The target, a protein containing an Activator of Hsp90 ATPase homologue 1/2-like C-terminal domain: MKNDSLRSIVFQQQMPYPPERIWRALTEAPLIAQWLYENDFQPAAGHRFNFRGKPRPHWNGIIDGQVLFVEPNKRLLYDWNASGEEAEQGLKTVVAWTLTRVDGDATLVRMEQSGFRSEDEAKGPSYGWERLFTNLERVIGSGTPQA

The starting binder, a nanobody: QVQLVESGGGLVQPGGSLRLSCAASGFTSSGYTIRFMGWFRQAPGQGLEAVAAIRTFDGVTYYADSVKGRFTISRDNSKNTLYLQMNSLRAEDTAVYYCAAWVVRRSGPYRRDLYWGQGTLVTVSS

Predicted starting complex, target first:
């Protein structure tokens, strides 16, 4: 385990869909709500938004974000930060999505979340993203086919 | 106190090159950690377009397709300066270019901020 890996987690999966189809699931608010959380996301640099999940014993359910970088069908960067009363002590991270077209009309989907202050801080997000990637692939597979 | 200052813009012919610089100051002394820096541009009558970004802790870069292969973002940590090397310039690259920094405060009330420079004009014209 490198010092840099203590500051980041990476999830990566090849999915049998073109980047354009995956991009819709990452950027359209109704689709994001199906696999991640309720939201007011728009893929425009500087746009502020939040993700609104169910509150849990140790989390108020709210993630604040701001879109940092958008390259359609290829790259999406945004903040992933604790919100409200949890903001001072909670997560202060960035999520980076990279979509790479591969042979067979498939896409390598990579998510990196960076900026964790310790390995312990990354444990919850690591567990969460494993399930969320499964949900993401399901939503992409059941969505409207891209011509 | 915190400040981003761009320089290096100007008039250039199609196919030419320019190097933009952005000096960042006051961030560390103000308790901020810069997580990303980037270049954005705005052509007359157009919205703001992301051009390139760099993640500061490991140097990973991101580029818009419209500039990939022609532009290179880099950062000199010793001088706290961001650069954009622009080669093979085209008329559609004409814009005001802005430097941006995404920061977090290391202690006290959490604050996530995006700071902008004032911009530098690049004109690509014969």
């Amino acid at each position: 385990m490198k010092n840099d890996s203590l500051r980041s987690i990476v999830f990566q999966q090849q999915m049998p869909y073109p980047p354009e189809r995956i991009w819709r699931a990452l950027t359209e608010a109704p689709l994001i709500a199906q696999w991640l959380y309720e939201n007011d996301f728009q893929p425009a640099a500087g746009h502020r938004f939040n993700f609104r999940g169910k509150p849990r014993p140790h989390w108020n359910g709210i993630i604040d974000g701001q879109v940092l970088f958008v390259e359609p069908n290829k790259r999406l960067l945004y903040d992933w930060n604790a919100s409200g009363e949890e903001a001072e002590q909670g997560l202060k991270t960035v999520v980076a999505w990279t979509l790479t077209r591969v042979d067979g009309d498939a896409t390598l989907v990579r998510m990196e979340q960076s900026g964790f202050r310790s390995e312990d801080e990354a444990k919850g997000p690591s567990y969460g993203w494993e399930r969320l990637f499964t949900n993401l692939e399901r939503v992409i597979g059941s969505g409207t086919p891209q011509a | 106190q915190v400040q981003l200052v761009e320089s290096g813009g100007g008039l250039v012919q199609p196919g030419g090159s320019l190097r933009l610089s952005c000096a960042a100051s006051g961030f560390t002394s103000s308790g901020y950690t810069i997580r990303f820096m980037g270049w954005f541009r705005q052509a007359p009558g157009q919205g703001l377009e992301a051009v390139a970004a760099i993640r500061t802790f490991d140097g990973v870069t991101y580029y818009a397709d419209s500039v990939k292969g022609r532009f290179t973002i880099s950062r000199d940590n010793s001088k706290n300066t961001l650069y954009l090397q622009m080669n093979s310039l085209r008329a559609e690259d004409t814009a005001v270019y802005y430097c941006a920094a995404w920061v977090v405060r290391r202690s006290g009330p959490y604050r996530r901020d995006l700071y902008w420079g004032q911009g530098t004009l690049v004109t690509v014209s014969s």

The site lay mostly on the target's β-strands. Binder Phe36 and Trp102 rested on a hydrophobic patch formed by target Leu68, Leu77 and Val94, while binder Ala50 and Ala53 lay against target Phe69. Around this center, binder Arg55, Asp65 and Arg112 made salt bridges with target Glu112, Lys74 and Asp79, respectively. Numbering is sequential along each chain and follows no antibody scheme. All structures and outcomes were computed rather than measured, so every effect on binding is a prediction.

The first variant, Y110H, produced weaker predicted binding than the starting design. In the binder's CDR3 loop, Tyr110 had packed against target Asn81, Ala87 and Lys92. The smaller, more polar histidine may have covered that surface less well, but the variant could not be placed reliably on the target.

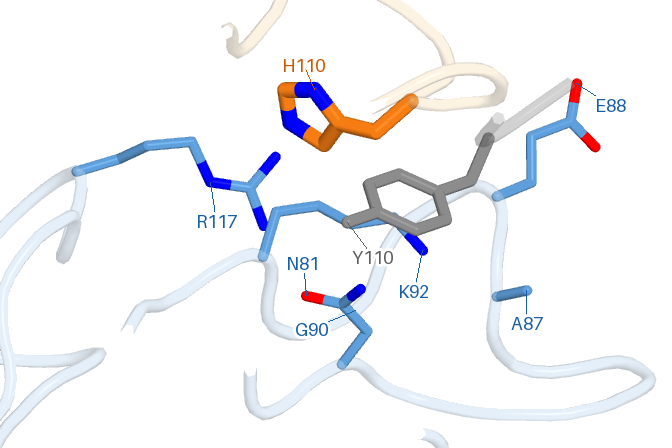
Y110H near target Asn81, Ala87 and Lys92, with the old side chain in gray, the new one in orange and target residues in blue. Throughout, dashed lines are the polar contacts of just the one model drawn; some don't hold up in repeat predictions, and the text doesn't count them.

Relative to the running best, still the starting design, A53Y with W102T seemed to disfavor formation of the modeled complex. Binder Ala53, in CDR2, had touched target Phe69, and Trp102, in CDR3, had covered target Leu68. No dependable pose emerged, and either crowding by tyrosine or loss of the tryptophan ring could have been responsible.

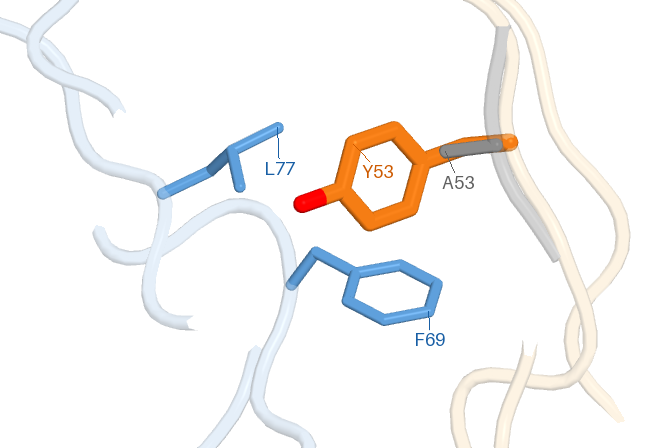
A53Y, laid onto the earlier design's pose, beside target Phe69 and Leu77.

Y110M was predicted to be detrimental to binding. Methionine is hydrophobic but flexible, and lacks the flat ring that had lain against target Asn81, Ala87 and Lys92. Its own contacts were uncertain, though the result suggested that hydrophobicity alone could not replace tyrosine in this design.

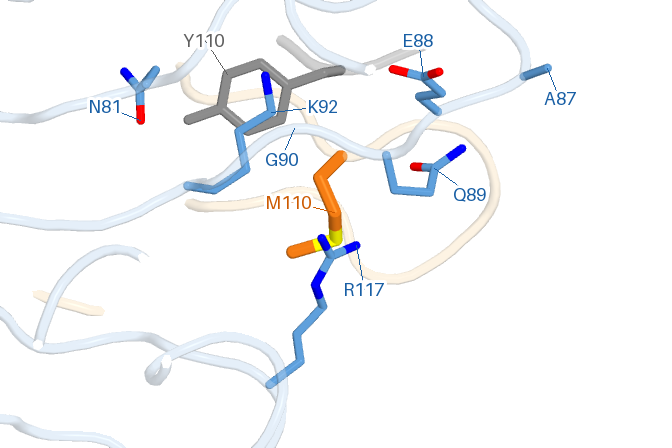
Y110M with target Asn81, Ala87 and Lys92.

Due to W102S, the modeled interaction was undermined. Serine left a small hydroxyl group where the binder's broad indole ring had met target Leu68. The new arrangement was unresolved, but lost hydrophobic packing was a plausible cause.

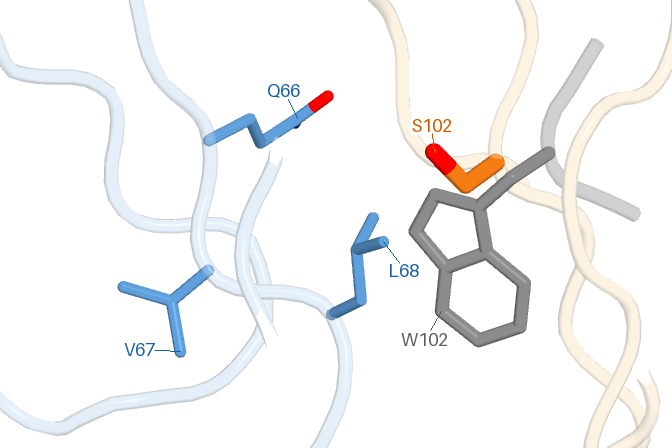
W102S with target Gln66, Val67 and Leu68.

The binder was next modified through Y62F and W102S, and its predicted affinity fell. Tyr62, in CDR2, had leaned on target Arg75 and Leu77, and Trp102 on target Leu68; neither replacement could be located with confidence. Since W102S had been unfavorable alone, the pair said little about the tyrosine hydroxyl.

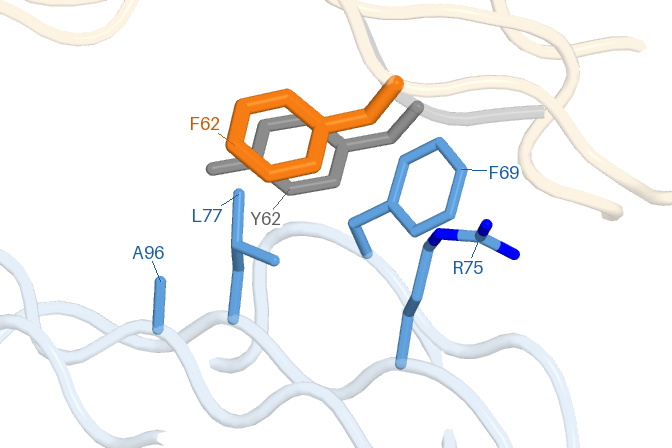
Y62F with target Arg75, Leu77 and Ala96.

The variant carrying G108P and L114E was computed to be affinity-lowering. In CDR3, Gly108 had only grazed target Glu88, and Leu114 had brushed target Gly46 and Gln66. Such light contacts did not explain the result, and the variant had no clear pose. Proline's rigidity or glutamate's charge might have disturbed the loop itself.

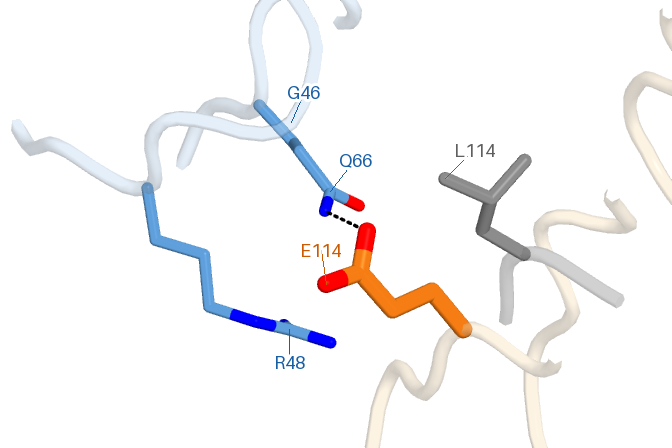
L114E with target Gly46, Arg48 and Gln66.

What Y62D and Y110F together produced was weaker predicted binding. The first mutation put a short acid in place of a ring packed against target Arg75 and Leu77, and the second removed a hydroxyl from the ring beside target Asn81, Ala87 and Lys92. The new contacts were uncertain, and the two effects could not be separated.

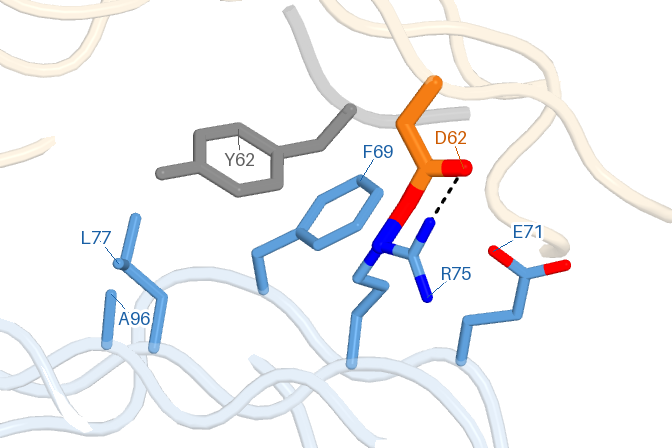
Y62D with target Glu71, Arg75 and Leu77.

Relative to the running best, R112S seemed to favor formation of the modeled complex, and it was carried forward. Binder Arg112, in CDR3, had packed on target Asp79 and Asn81 and formed a salt bridge with the aspartate, but it also sat near the positive charge of target Arg48. Ser112 instead made hydrogen bonds to target Gln66 and Asp79, with a backbone hydrogen bond to Arg48. Relief of repulsion and a closer polar fit probably outweighed the lost salt bridge.

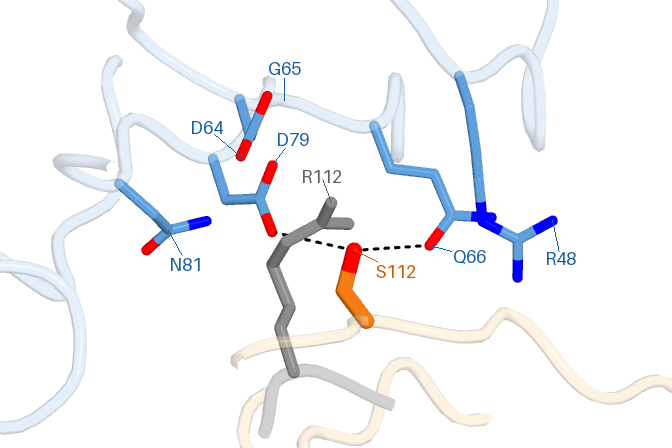
R112S with target Arg48, Gln66, Asp79 and Asn81.

S112I was expected to be strongly detrimental to binding, compared with this new running best. Isoleucine has no hydroxyl to offer target Gln66 and Asp79, the partners of the binder's serine. No reliable pose was found, but a branched hydrocarbon presumably suited this polar spot poorly.

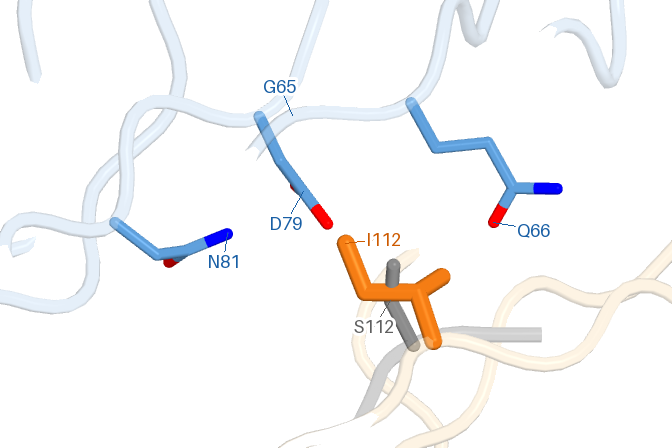
S112I with target Gln66, Asp79 and Asn81.

With W102K, the predicted interaction was undermined. Lysine offered a thin, charged chain in place of the ring on target Leu68. Its placement remained unclear, but as with serine, the missing nonpolar surface seemed the likely problem.

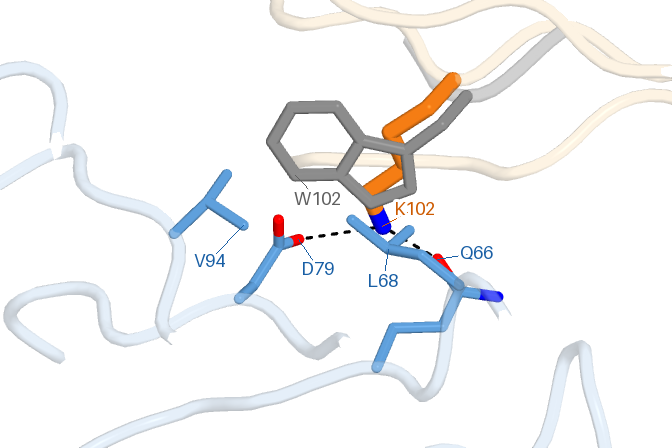
W102K with target Leu68, Asp79 and Val94.

R35E and A53F modified the binder together, and its predicted affinity fell sharply. Arg35, in CDR1, had donated a hydrogen bond to the backbone of target Lys92, and Ala53 had fitted against target Phe69. Glutamate cannot donate that bond, and phenylalanine needs much more room. Either could have mattered, and the variant gave no trustworthy pose to inspect.

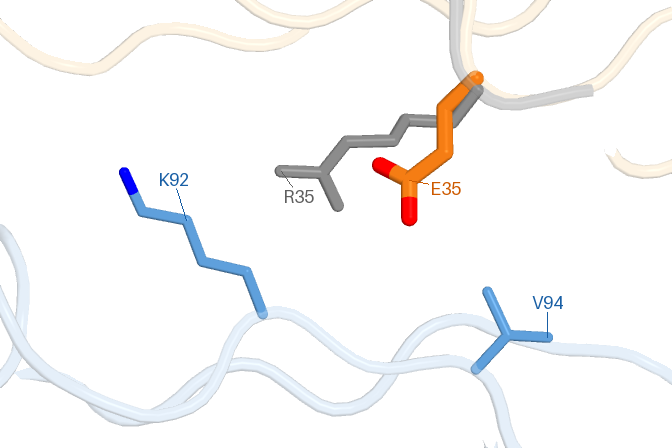
R35E, laid onto the earlier design's pose, beside target Lys92 and Val94.

Variant W102E was predicted to be affinity-lowering. Binder Glu102 still touched target Leu68, as tryptophan had, but also pressed against the like-charged target Asp79. Elsewhere, binder Arg35 gained a salt bridge to Asp79 and Arg105 a backbone hydrogen bond to target Lys92, while binder Phe57 lost its packing on target Leu6 and Ser112 its bond to target Gln66. The gains apparently could not offset these losses and an acid on the hydrophobic patch.

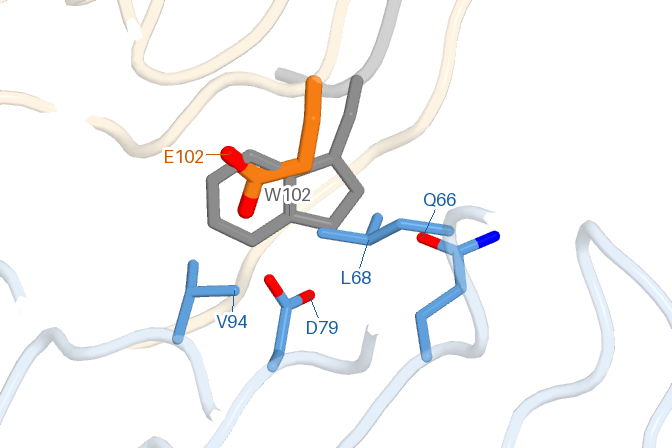
W102E with target Gln66, Leu68, Asp79 and Val94.

F57Y with R111I produced much tighter predicted binding, and both joined R112S in the running best. In CDR2, Phe57 had packed on target Leu6 and Ser114; Tyr57 kept the leucine contact and made a hydrogen bond to the backbone of target Gly115. In CDR3, Arg111 had been close to target Arg48, whereas Ile111 packed against target Lys92, whose long side chain offers nonpolar surface. Binder Ser112 lost its bond to target Gln66. Both mutations made chemical sense, but this variant could not divide the credit.

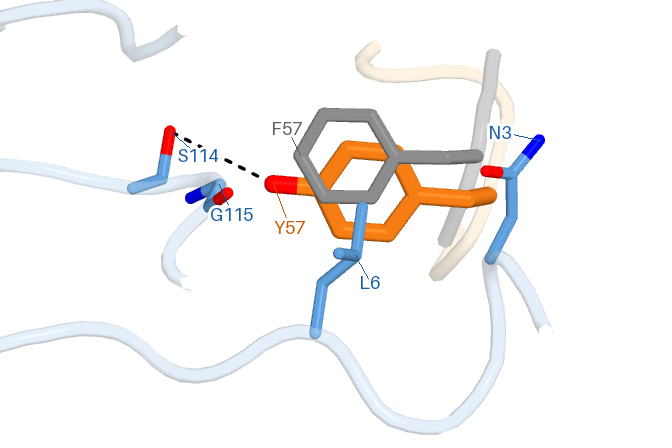
F57Y with target Leu6, Ser114 and Gly115.

Relative to this running best, Y110H seemed to favor formation of the modeled complex, and it was kept. Binder Tyr110 by now only skimmed target Asp64, and His110 made no lasting contact, while neighboring Ile111 gained packing on target Ala87. Isoleucine appeared to have taken over the surface once covered by tyrosine, which would explain why a previously unfavorable mutation could now help. A substitution's effect can depend on the rest of its loop.

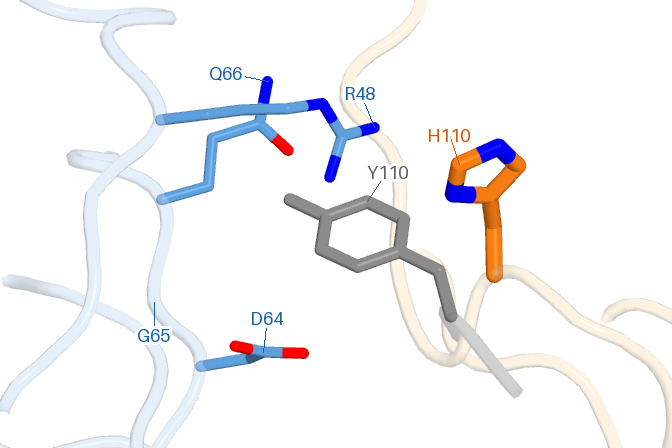
Y110H with target Arg48, Asp64 and Gln66.

W102E, made on the updated running best, was predicted to be severely detrimental to binding. Binder Trp102 had still been resting on target Leu68, and this time the glutamate variant had no well-defined pose. The changes elsewhere had apparently not made the ring dispensable.

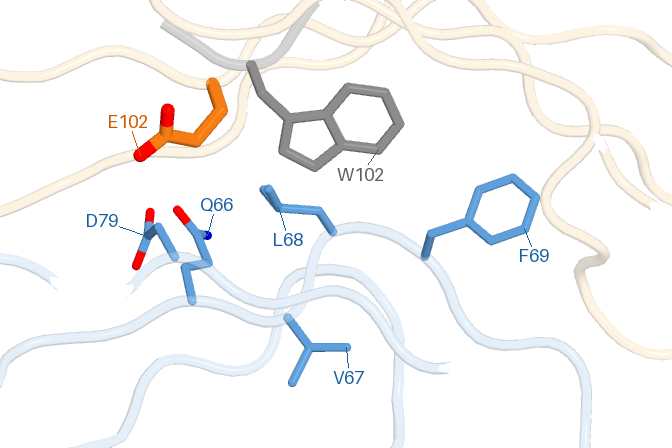
W102E with target Leu68, Phe69 and Asp79.

Due to S107R, the computed interaction was undermined. Ser107, in CDR3, had packed against target Glu88. Arginine might have paired with that acid, yet it found no steady partner, and binder Ile111 lost its packing on target Asn81, Ala87 and Lys92. The larger residue probably rearranged the loop.

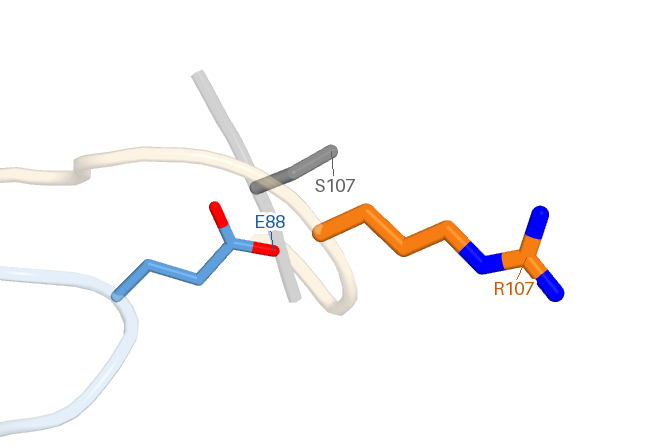
S107R with target Glu88.

The binder was modified through D113E, and its predicted affinity fell steeply. Asp113, in CDR3, had formed a salt bridge with target Arg48, whereas Glu113 scarcely reached target Arg48 and Gln66. The pose shifted, binder His110 came to rest on target Lys92, and Ile111 left target Asn81, Ala87 and Lys92. Since the charge was unchanged, one extra methylene was apparently enough to upset the geometry.

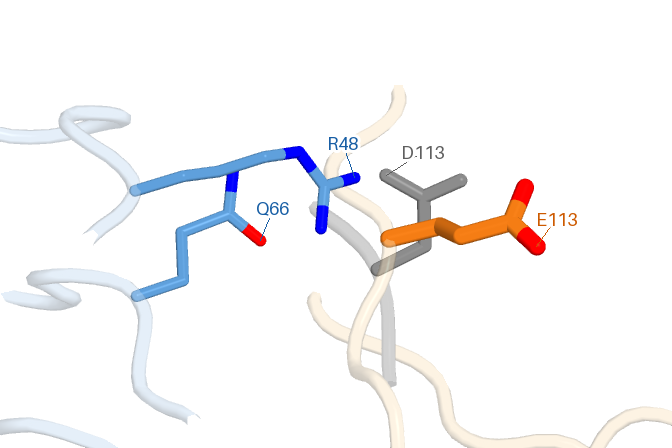
D113E with target Arg48 and Gln66.

Variant Y57F was computed to be affinity-lowering. Binder Phe57 packed on target Leu6 and Ser114 but lacked tyrosine's hydrogen bond to the backbone of target Gly115. This reversion isolated the hydroxyl and supported a contribution from F57Y, though R111I remained untested alone.

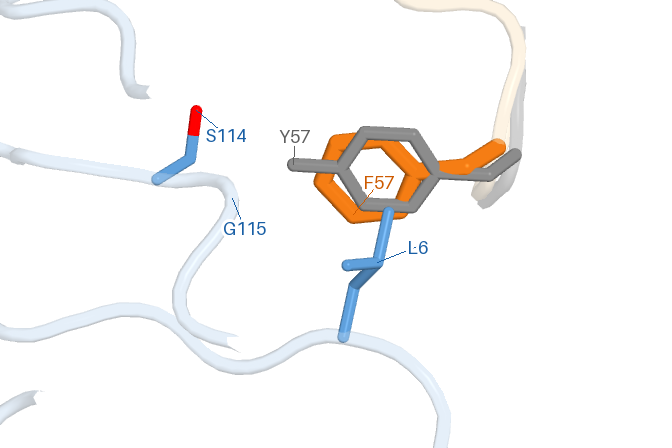
Y57F with target Leu6, Ser114 and Gly115.

The best design overall carried F57Y, Y110H, R111I and R112S, and was predicted to bind far better than the start, with a confidently modeled interface.

Its sequence: QVQLVESGGGLVQPGGSLRLSCAASGFTSSGYTIRFMGWFRQAPGQGLEAVAAIRTYDGVTYYADSVKGRFTISRDNSKNTLYLQMNSLRAEDTAVYYCAAWVVRRSGPHISDLYWGQGTLVTVSS

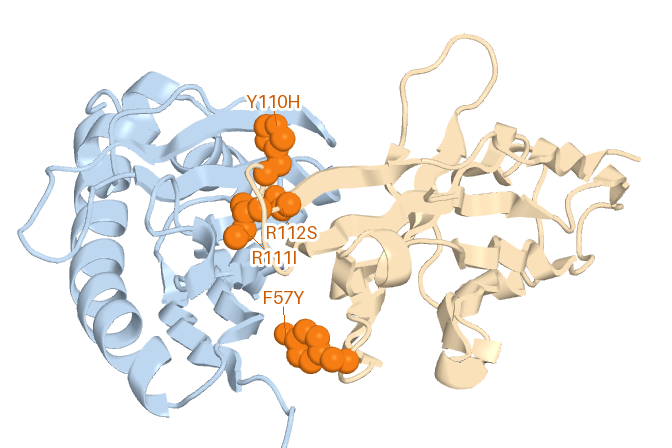
The final complex, with the target in pale blue, the binder in pale orange and the side chains that differ from the start as orange spheres.

For this target, the predictions favored a hydrophobic center, with binder Trp102 on target Leu68, Phe36 and Tyr62 around target Leu77, and alanines against target Phe69. Small or charged replacements for Trp102 were consistently unfavorable. The case for keeping binder Arg35, Ala53 and Tyr62 was less direct, because they changed only in paired mutations, and Phe36 and Ala50 were never varied.

Around that center, the predictions favored tyrosine at binder position 57 to reach the backbone of target Gly115, and a small polar serine at 112 beside target Asp79. They also favored keeping binder Ser107 against target Glu88 and the short Asp113 against target Arg48. In the best design, binder Ile111 covered target Asn81, Ala87 and Lys92, and histidine at 110 helped only after tyrosine had left that surface. The things to avoid were positive charge near target Arg48, hydrophobic bulk at binder position 112, and longer side chains at 107 or 113 that drew Ile111 away from the target.